# Mutating a minibinder against an Undibacterium antibiotic biosynthesis monooxygenase

Target monooxygenase: MPITKIMFVRAKSGYEETLGSLLLTLVQPSRLESACLGYDLHRATEDPALWFIYQNWNSEEAFNAYMKKAVVRACLRDARHMVEASMNLHPFKMVSQPASSYIDNDHALAA

Starting minibinder, 67 residues: PTMPPAEAKRKLRFVRRAIRRMRAAPGVSGETRKEFRESIIGILLQIRRATDDPDVDRLIREILAGL

This is the structural model for those sequences.
């Protein structure tokens, strides 16, 4: 069952760009996971401190396995001192079909 | 070989971009850089096992040599 994960993070003053650069390091590795249906980093247009990650995974189990990878956990530990509050992960059920007509992880190269 | 060469080459472009972003990122700990390197090596080995294409093999060798 596909699942959506939403993560909001607000950077501490002075870490706006540093946090974004760190979160960017997760984008391509996540998209390379076969179970990842989408992984997109966003920045609020009127709040330079606010970052948002929209993720779609083909199962909860696949998401949990990815989140347990040492590189992911290490990256999130690095991020903890850059954010004003705990990073918040919110689970959602996808009620529409995923955009899996993209070849997995392929659309990012167009950027 | 279960992965078409075109798919493998696309994944290798993702790998190269991921490496570039990690190198450019400030504030990344030595632990994260170490784990990232190990993760990339794992991905490259998976791609090599999944394809039988000389160009893909050459690209993988080039990336590994630069890690």
């Amino acid at each position: 069952m596909p699942i959506t994960k939403i993560m909001f993070v607000r950077a501490k003053s002075g870490y706006e760009e540093t946090l974004g650069s760190l979160l960017l390091t997760l984008v391509q590795p996540s998209r390379l996971e076969s179970a990842c249906l989408g992984y997109d980093l966003h920045r609020a247009t009127e709040d330079p401190a606010l970052w948002f990650i929209y993720q779609n995974w083909n199962s909860e189990e696949a998401f949990n396995a990815y989140m347990k990878k040492a590189v992911v956990r290490a990256c999130l530990r690095d991020a903890r001192h850059m954010v004003e509050a705990s990073m918040n992960l919110h689970p959602f059920k996808m009620v529409s079909q995923p955009a899996s007509s993209y070849i997995d992880n392929d659309h990012a190269l167009a950027a | 070989p279960t992965m078409p060469p075109a798919e493998a080459k696309r994944k290798l472009r993702f790998v190269r971009r991921a490496i570039r972003r990690m190198r450019a990122a400030p504030g990344v700990s030595g632990e994260t850089r170490k784990e990232f390197r190990e993760s990339i090596i794992g991905i490259l080995l998976q791609i090599r096992r999944a394809t039988d294409d000389p160009d893909v093999d050459r690209l993988i060798r080039e990336i590994l040599a630069g890690l």

The site was largely helical. The binder's first helix lay along target L24 to L32 and reached D106, A108 and L109 near the target's C terminus. The following loop met target T18, S21 and D78, and the second helix covered the stretch from target A70 to D78.

All structures and binding changes here were computational predictions, not experimental observations. Each mutant was made from the best design so far, called the parent.

## M22V

With M22V, the predicted interaction was strongly disfavoured. Binder M22, in the first helix, had rested against target T25, whereas the valine mutant could not be placed reliably. A short, branched side chain may have lacked the reach to fill that space.

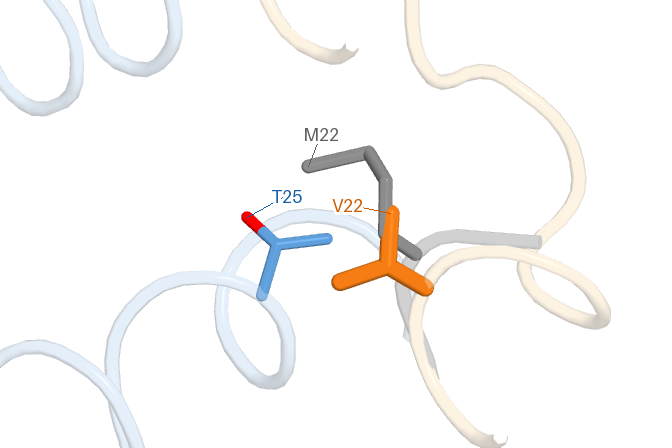
M22V beside target T25, with the old side chain gray, the new one orange and the target blue. These views use one predicted model apiece and draw its polar contacts as dashes; some don't hold up in repeat predictions, and the text doesn't count them.

## R10V

R10V was expected to weaken the complex. In the first helix, binder R10 had formed a salt bridge with target D106, while valine made no lasting contact. Losing the charge pair was the likely cost.

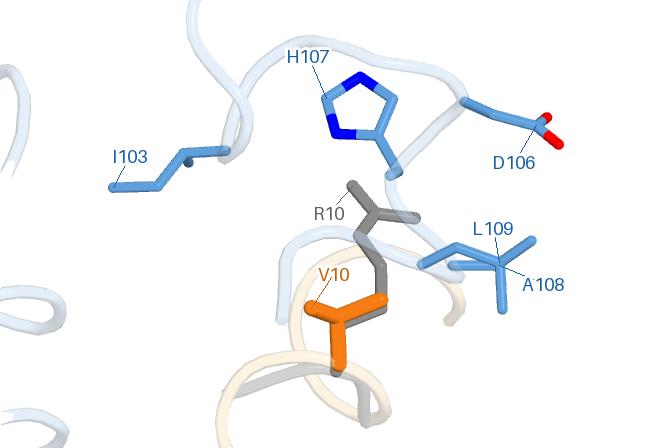
R10V with target I103 and D106 to L109.

## G27S and E35K

Computationally, the binder carrying G27S and E35K bound less well than the parent. Loop residue G27 had grazed target D78 and M82; serine also brushed target T18, while binder P26 lost its contact there. In the second helix, lysine lay against target A70 and V71 as glutamate had. This mutant alone could not apportion the loss.

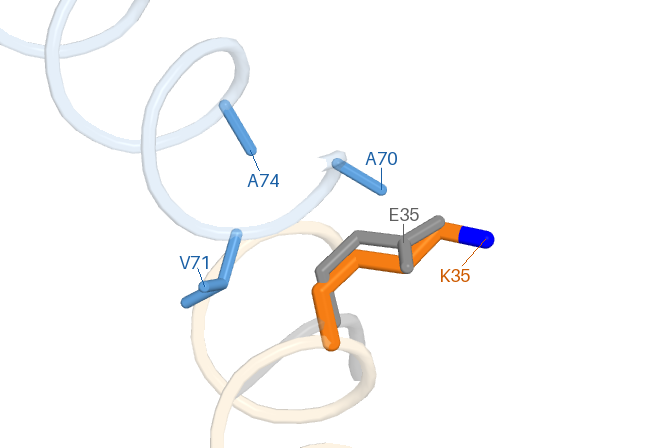
E35K in the double mutant, with target A70, V71 and A74.

## R10Y

Introducing R10Y gave much looser predicted binding. Tyrosine hydrogen-bonded to the backbone of target D104 and leaned on L109, but the salt bridge to D106 was gone. As with valine, a neutral residue apparently could not replace arginine.

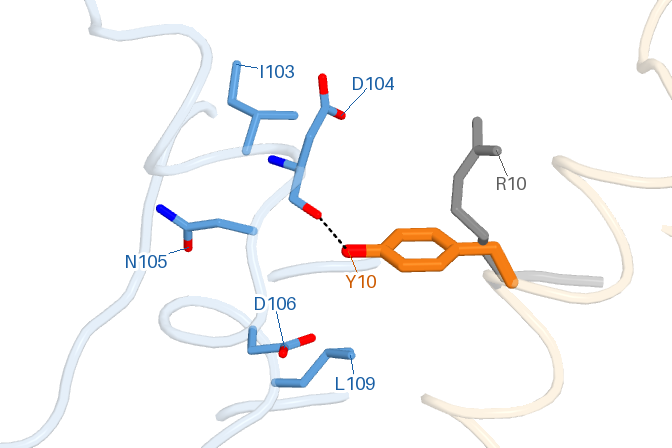
R10Y with target I103 to D106 and L109.

## F14Y

F14Y tended to leave modelled binding alone. This first-helix ring kept its contacts with target Q28, R31 and L32 and gave up A108 and L109, suggesting that those last two added little. The parent was retained.

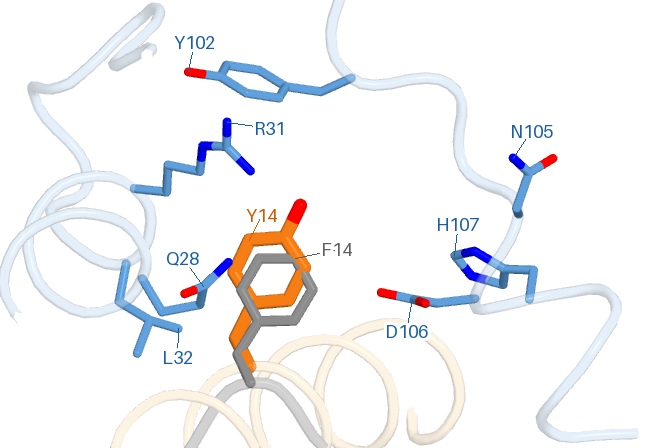
F14Y with target residues including Q28, R31 and L32.

## S29P

Under S29P, the computed interaction was heavily disfavoured. Binder S29, in the loop, had hydrogen-bonded to target D78 through both backbone and side chain, and the mutant had no trustworthy bound position. Proline has neither an amide hydrogen nor a hydroxyl, so it probably removed both bonds, and it may also have distorted the loop.

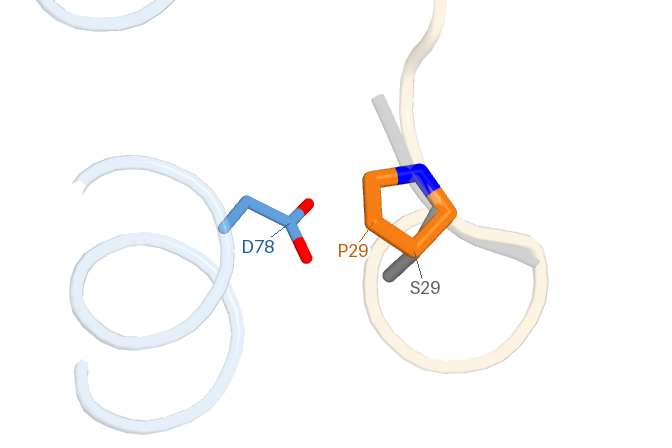
S29P laid onto the parent's pose, beside target D78.

## E35K

E35K alone was expected to leave the complex about as stable as before, and was not kept. Either side chain lay on target A70 and V71. The double mutant's loss therefore seemed to come from G27S, by itself or in combination.

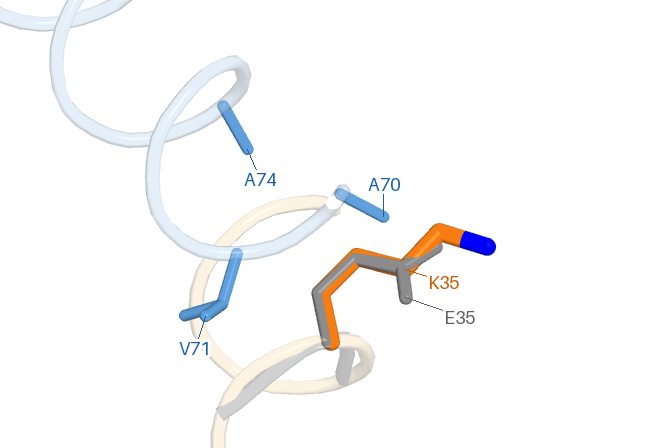
E35K with target A70, V71 and A74.

## S39N

In the model, the S39N mutant bound more favourably than the parent. Serine, in the second helix, had only skimmed target V71. Asparagine settled against it and hydrogen-bonded to target K69, so its longer reach and amide group plausibly explained the gain. This mutant became the parent.

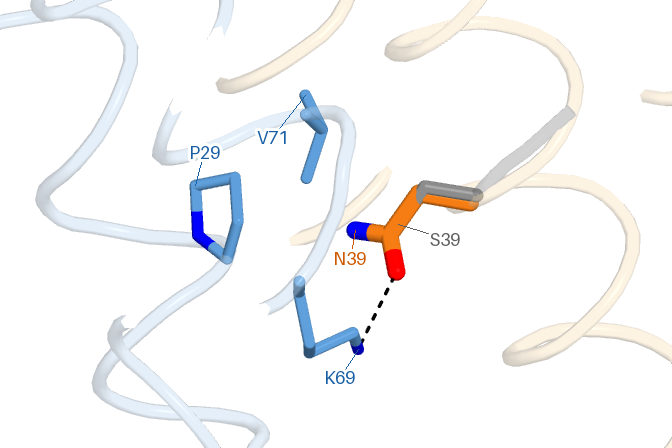
S39N with target P29, K69 and V71.

## E35Y

With E35Y introduced, predicted binding held steady, and the parent stayed. The aromatic ring covered the same target residues as glutamate, A70 and V71, finding no new partner for its extra bulk.

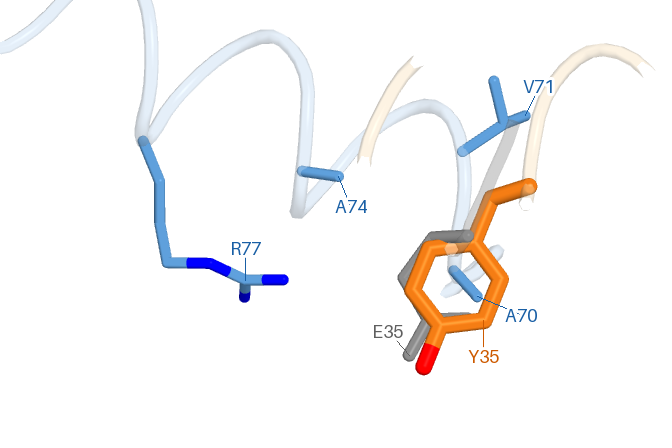
E35Y with target A70, V71, A74 and R77.

## E35R

E35R made little difference to computed binding and was also set aside. Arginine again rested on target A70 and V71. Acidic, basic and aromatic residues had now fared alike, suggesting that this small nonpolar patch needed only some side-chain carbon over it.

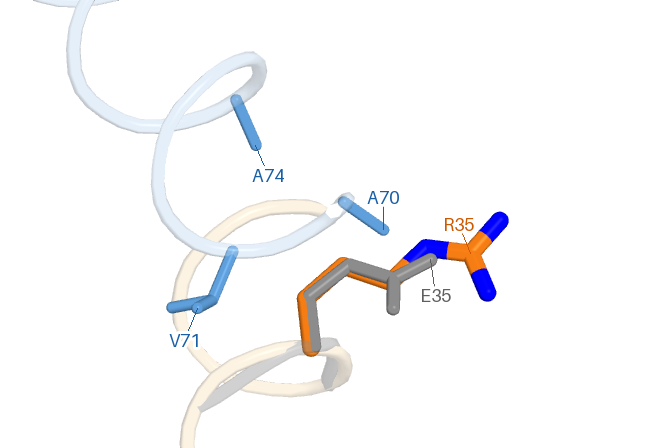
E35R with target A70, V71 and A74.

## R21A

Under R21A, the predicted interaction was essentially unaffected, and the parent stood. Alanine preserved this first-helix position's contact with target L24, so arginine's length and charge appeared dispensable.

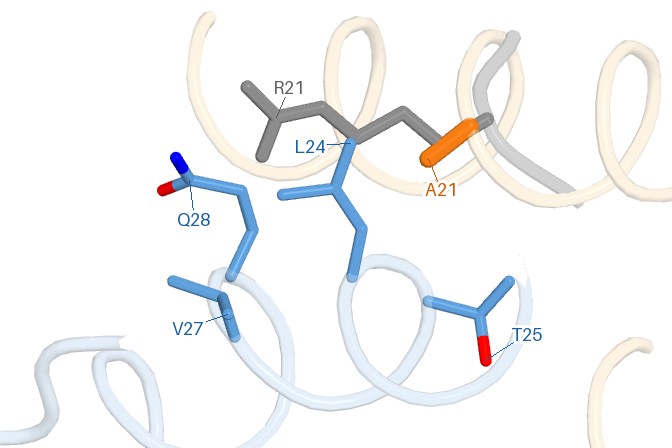
R21A with target L24, T25, V27 and Q28.

## R21D

R21D was expected to strengthen the complex. Aspartate still touched target L24, while binder F14 lost its contact with target Q28, and neither fact explained the gain. Since alanine had been neutral, adding negative charge may have mattered more than removing arginine, although no new salt bridge appeared. R21D joined S39N in the parent.

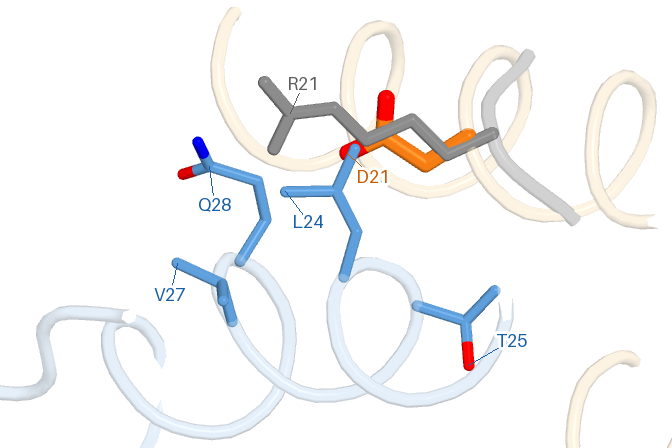
R21D with target L24, T25, V27 and Q28.

## K11A

Computationally, the K11A mutant bound far less well than the parent. Binder K11, in the first helix, had lain against target L32, which alanine scarcely reached. The binder shifted, and its E31 lost contact with target A74. Lysine's long aliphatic stem may have helped to set the whole orientation.

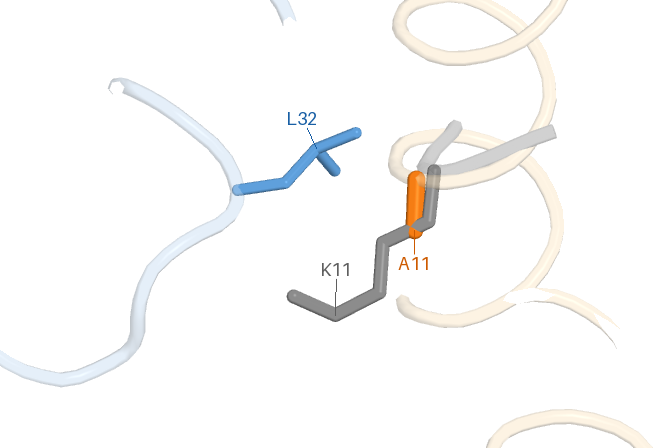
K11A beside target L32.

## A25G

Introducing A25G loosened predicted binding. The loop alanine had sat against target S21; glycine hardly met it, although binder P26 picked up that contact. The missing methyl group or a more flexible loop could account for the loss.

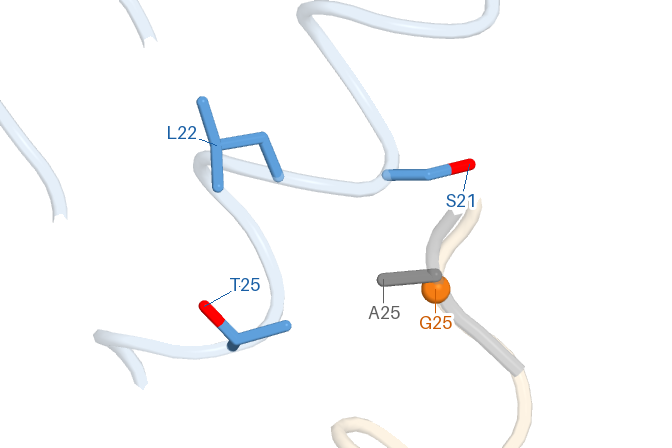
A25G with target S21, L22 and T25.

## R17A

R17A tended to leave computed binding where it was, and was not adopted. Alanine touched target Q28 from the first helix as arginine had, implying that the base of the side chain sufficed.

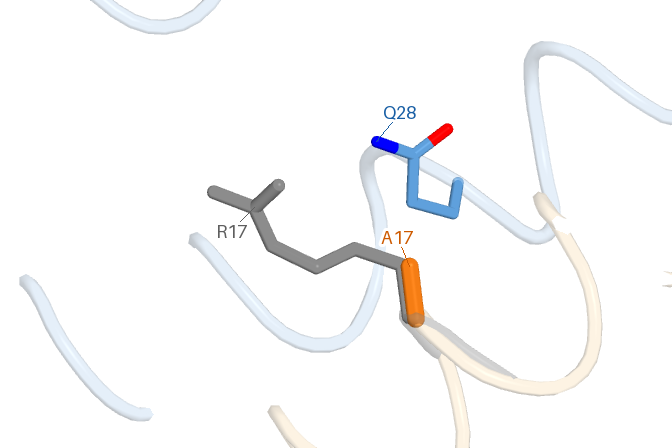
R17A beside target Q28.

## R17Y

With R17Y, the modelled interaction was about the same. Tyrosine also met target Q28, supporting the idea that this position was indifferent to size and charge. The parent kept its arginine.

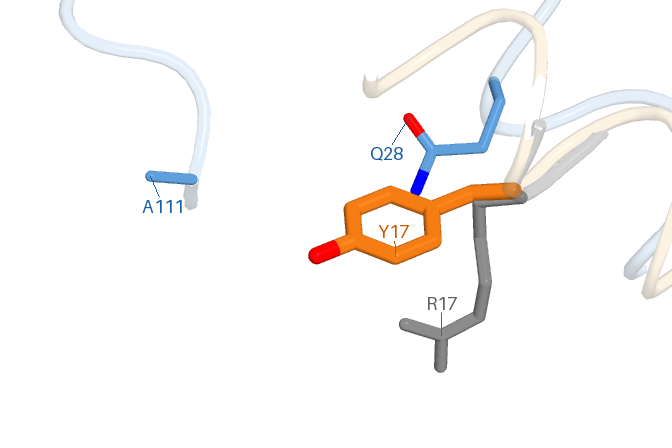
R17Y with target Q28 and A111.

## K11L

K11L was expected to weaken the complex severely. Where lysine had contacted target L32, the leucine mutant yielded no dependable arrangement. Leucine might seem a natural partner for another leucine, but this result and K11A together suggested a need for lysine's length, flexibility or charge.

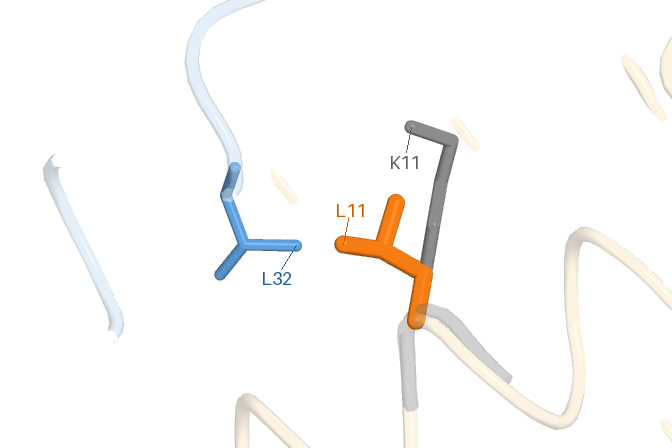
K11L laid onto the parent's pose, beside target L32.

## F14Q and A18G

In the model, the binder carrying F14Q and A18G bound better than the parent. Both lay in the first helix. Phenylalanine had contacted target R31 and L32, and glutamine kept only L32. Alanine had rested on target P29, whereas glycine merely brushed Q28, and binder F36 now met P29 from the second helix. Smaller side chains may have let that helix approach, but neither mutation was tested alone. Both were kept.

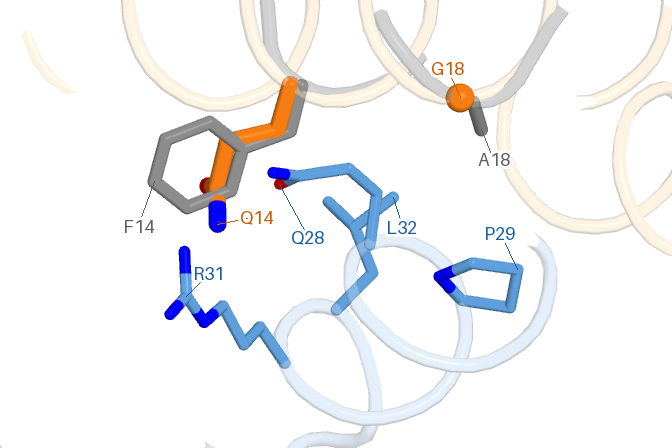
F14Q and A18G with target Q28, P29, R31 and L32.

## F14Q, A18G, R21D and S39N together

The best design carried these four mutations. It was predicted to bind far better than the start, with a confidently modelled interface.

Final sequence: PTMPPAEAKRKLRQVRRGIRDMRAAPGVSGETRKEFRENIIGILLQIRRATDDPDVDRLIREILAGL

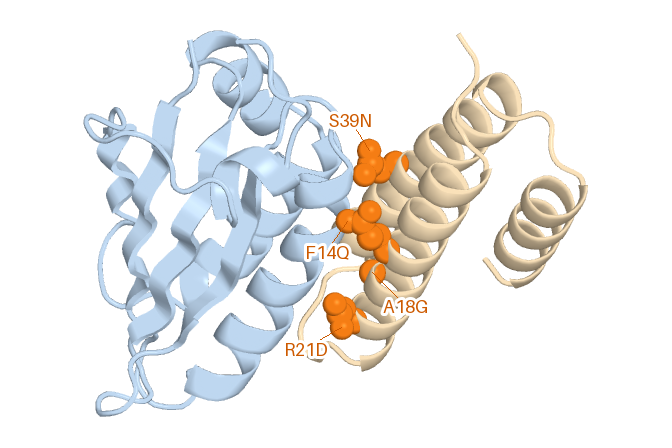
The final complex, with the target pale blue, the binder pale orange and the mutated side chains as orange spheres.

## What the target wanted from a binder

The predictions favoured long, flexible side chains at two first-helix positions: lysine at 11 against target L32, and methionine at 22 against target T25. In the loop they favoured alanine at 25 against target S21, and serine at 29, hydrogen-bonded to target D78. Along the second helix, the best design paired binder E31 with target R77 and hydrogen-bonded binder T32 to target A74 and D78. It also set binder F36 on target P29 and binder I43 on target L32, although none of these four positions was varied.

Predicted gains came from an amide at binder position 39 reaching target K69, an aspartate at 21, and glutamine at 14 combined with glycine at 18. Positions 17 and 35 tolerated each single replacement tried.

The predictions argued against alanine or leucine at binder position 11, valine at 22, glycine at 25, proline at 29 and probably serine at 27. They also favoured arginine over valine or tyrosine at 10 in the starting design, although its salt bridge to target D106 was absent from the final interface.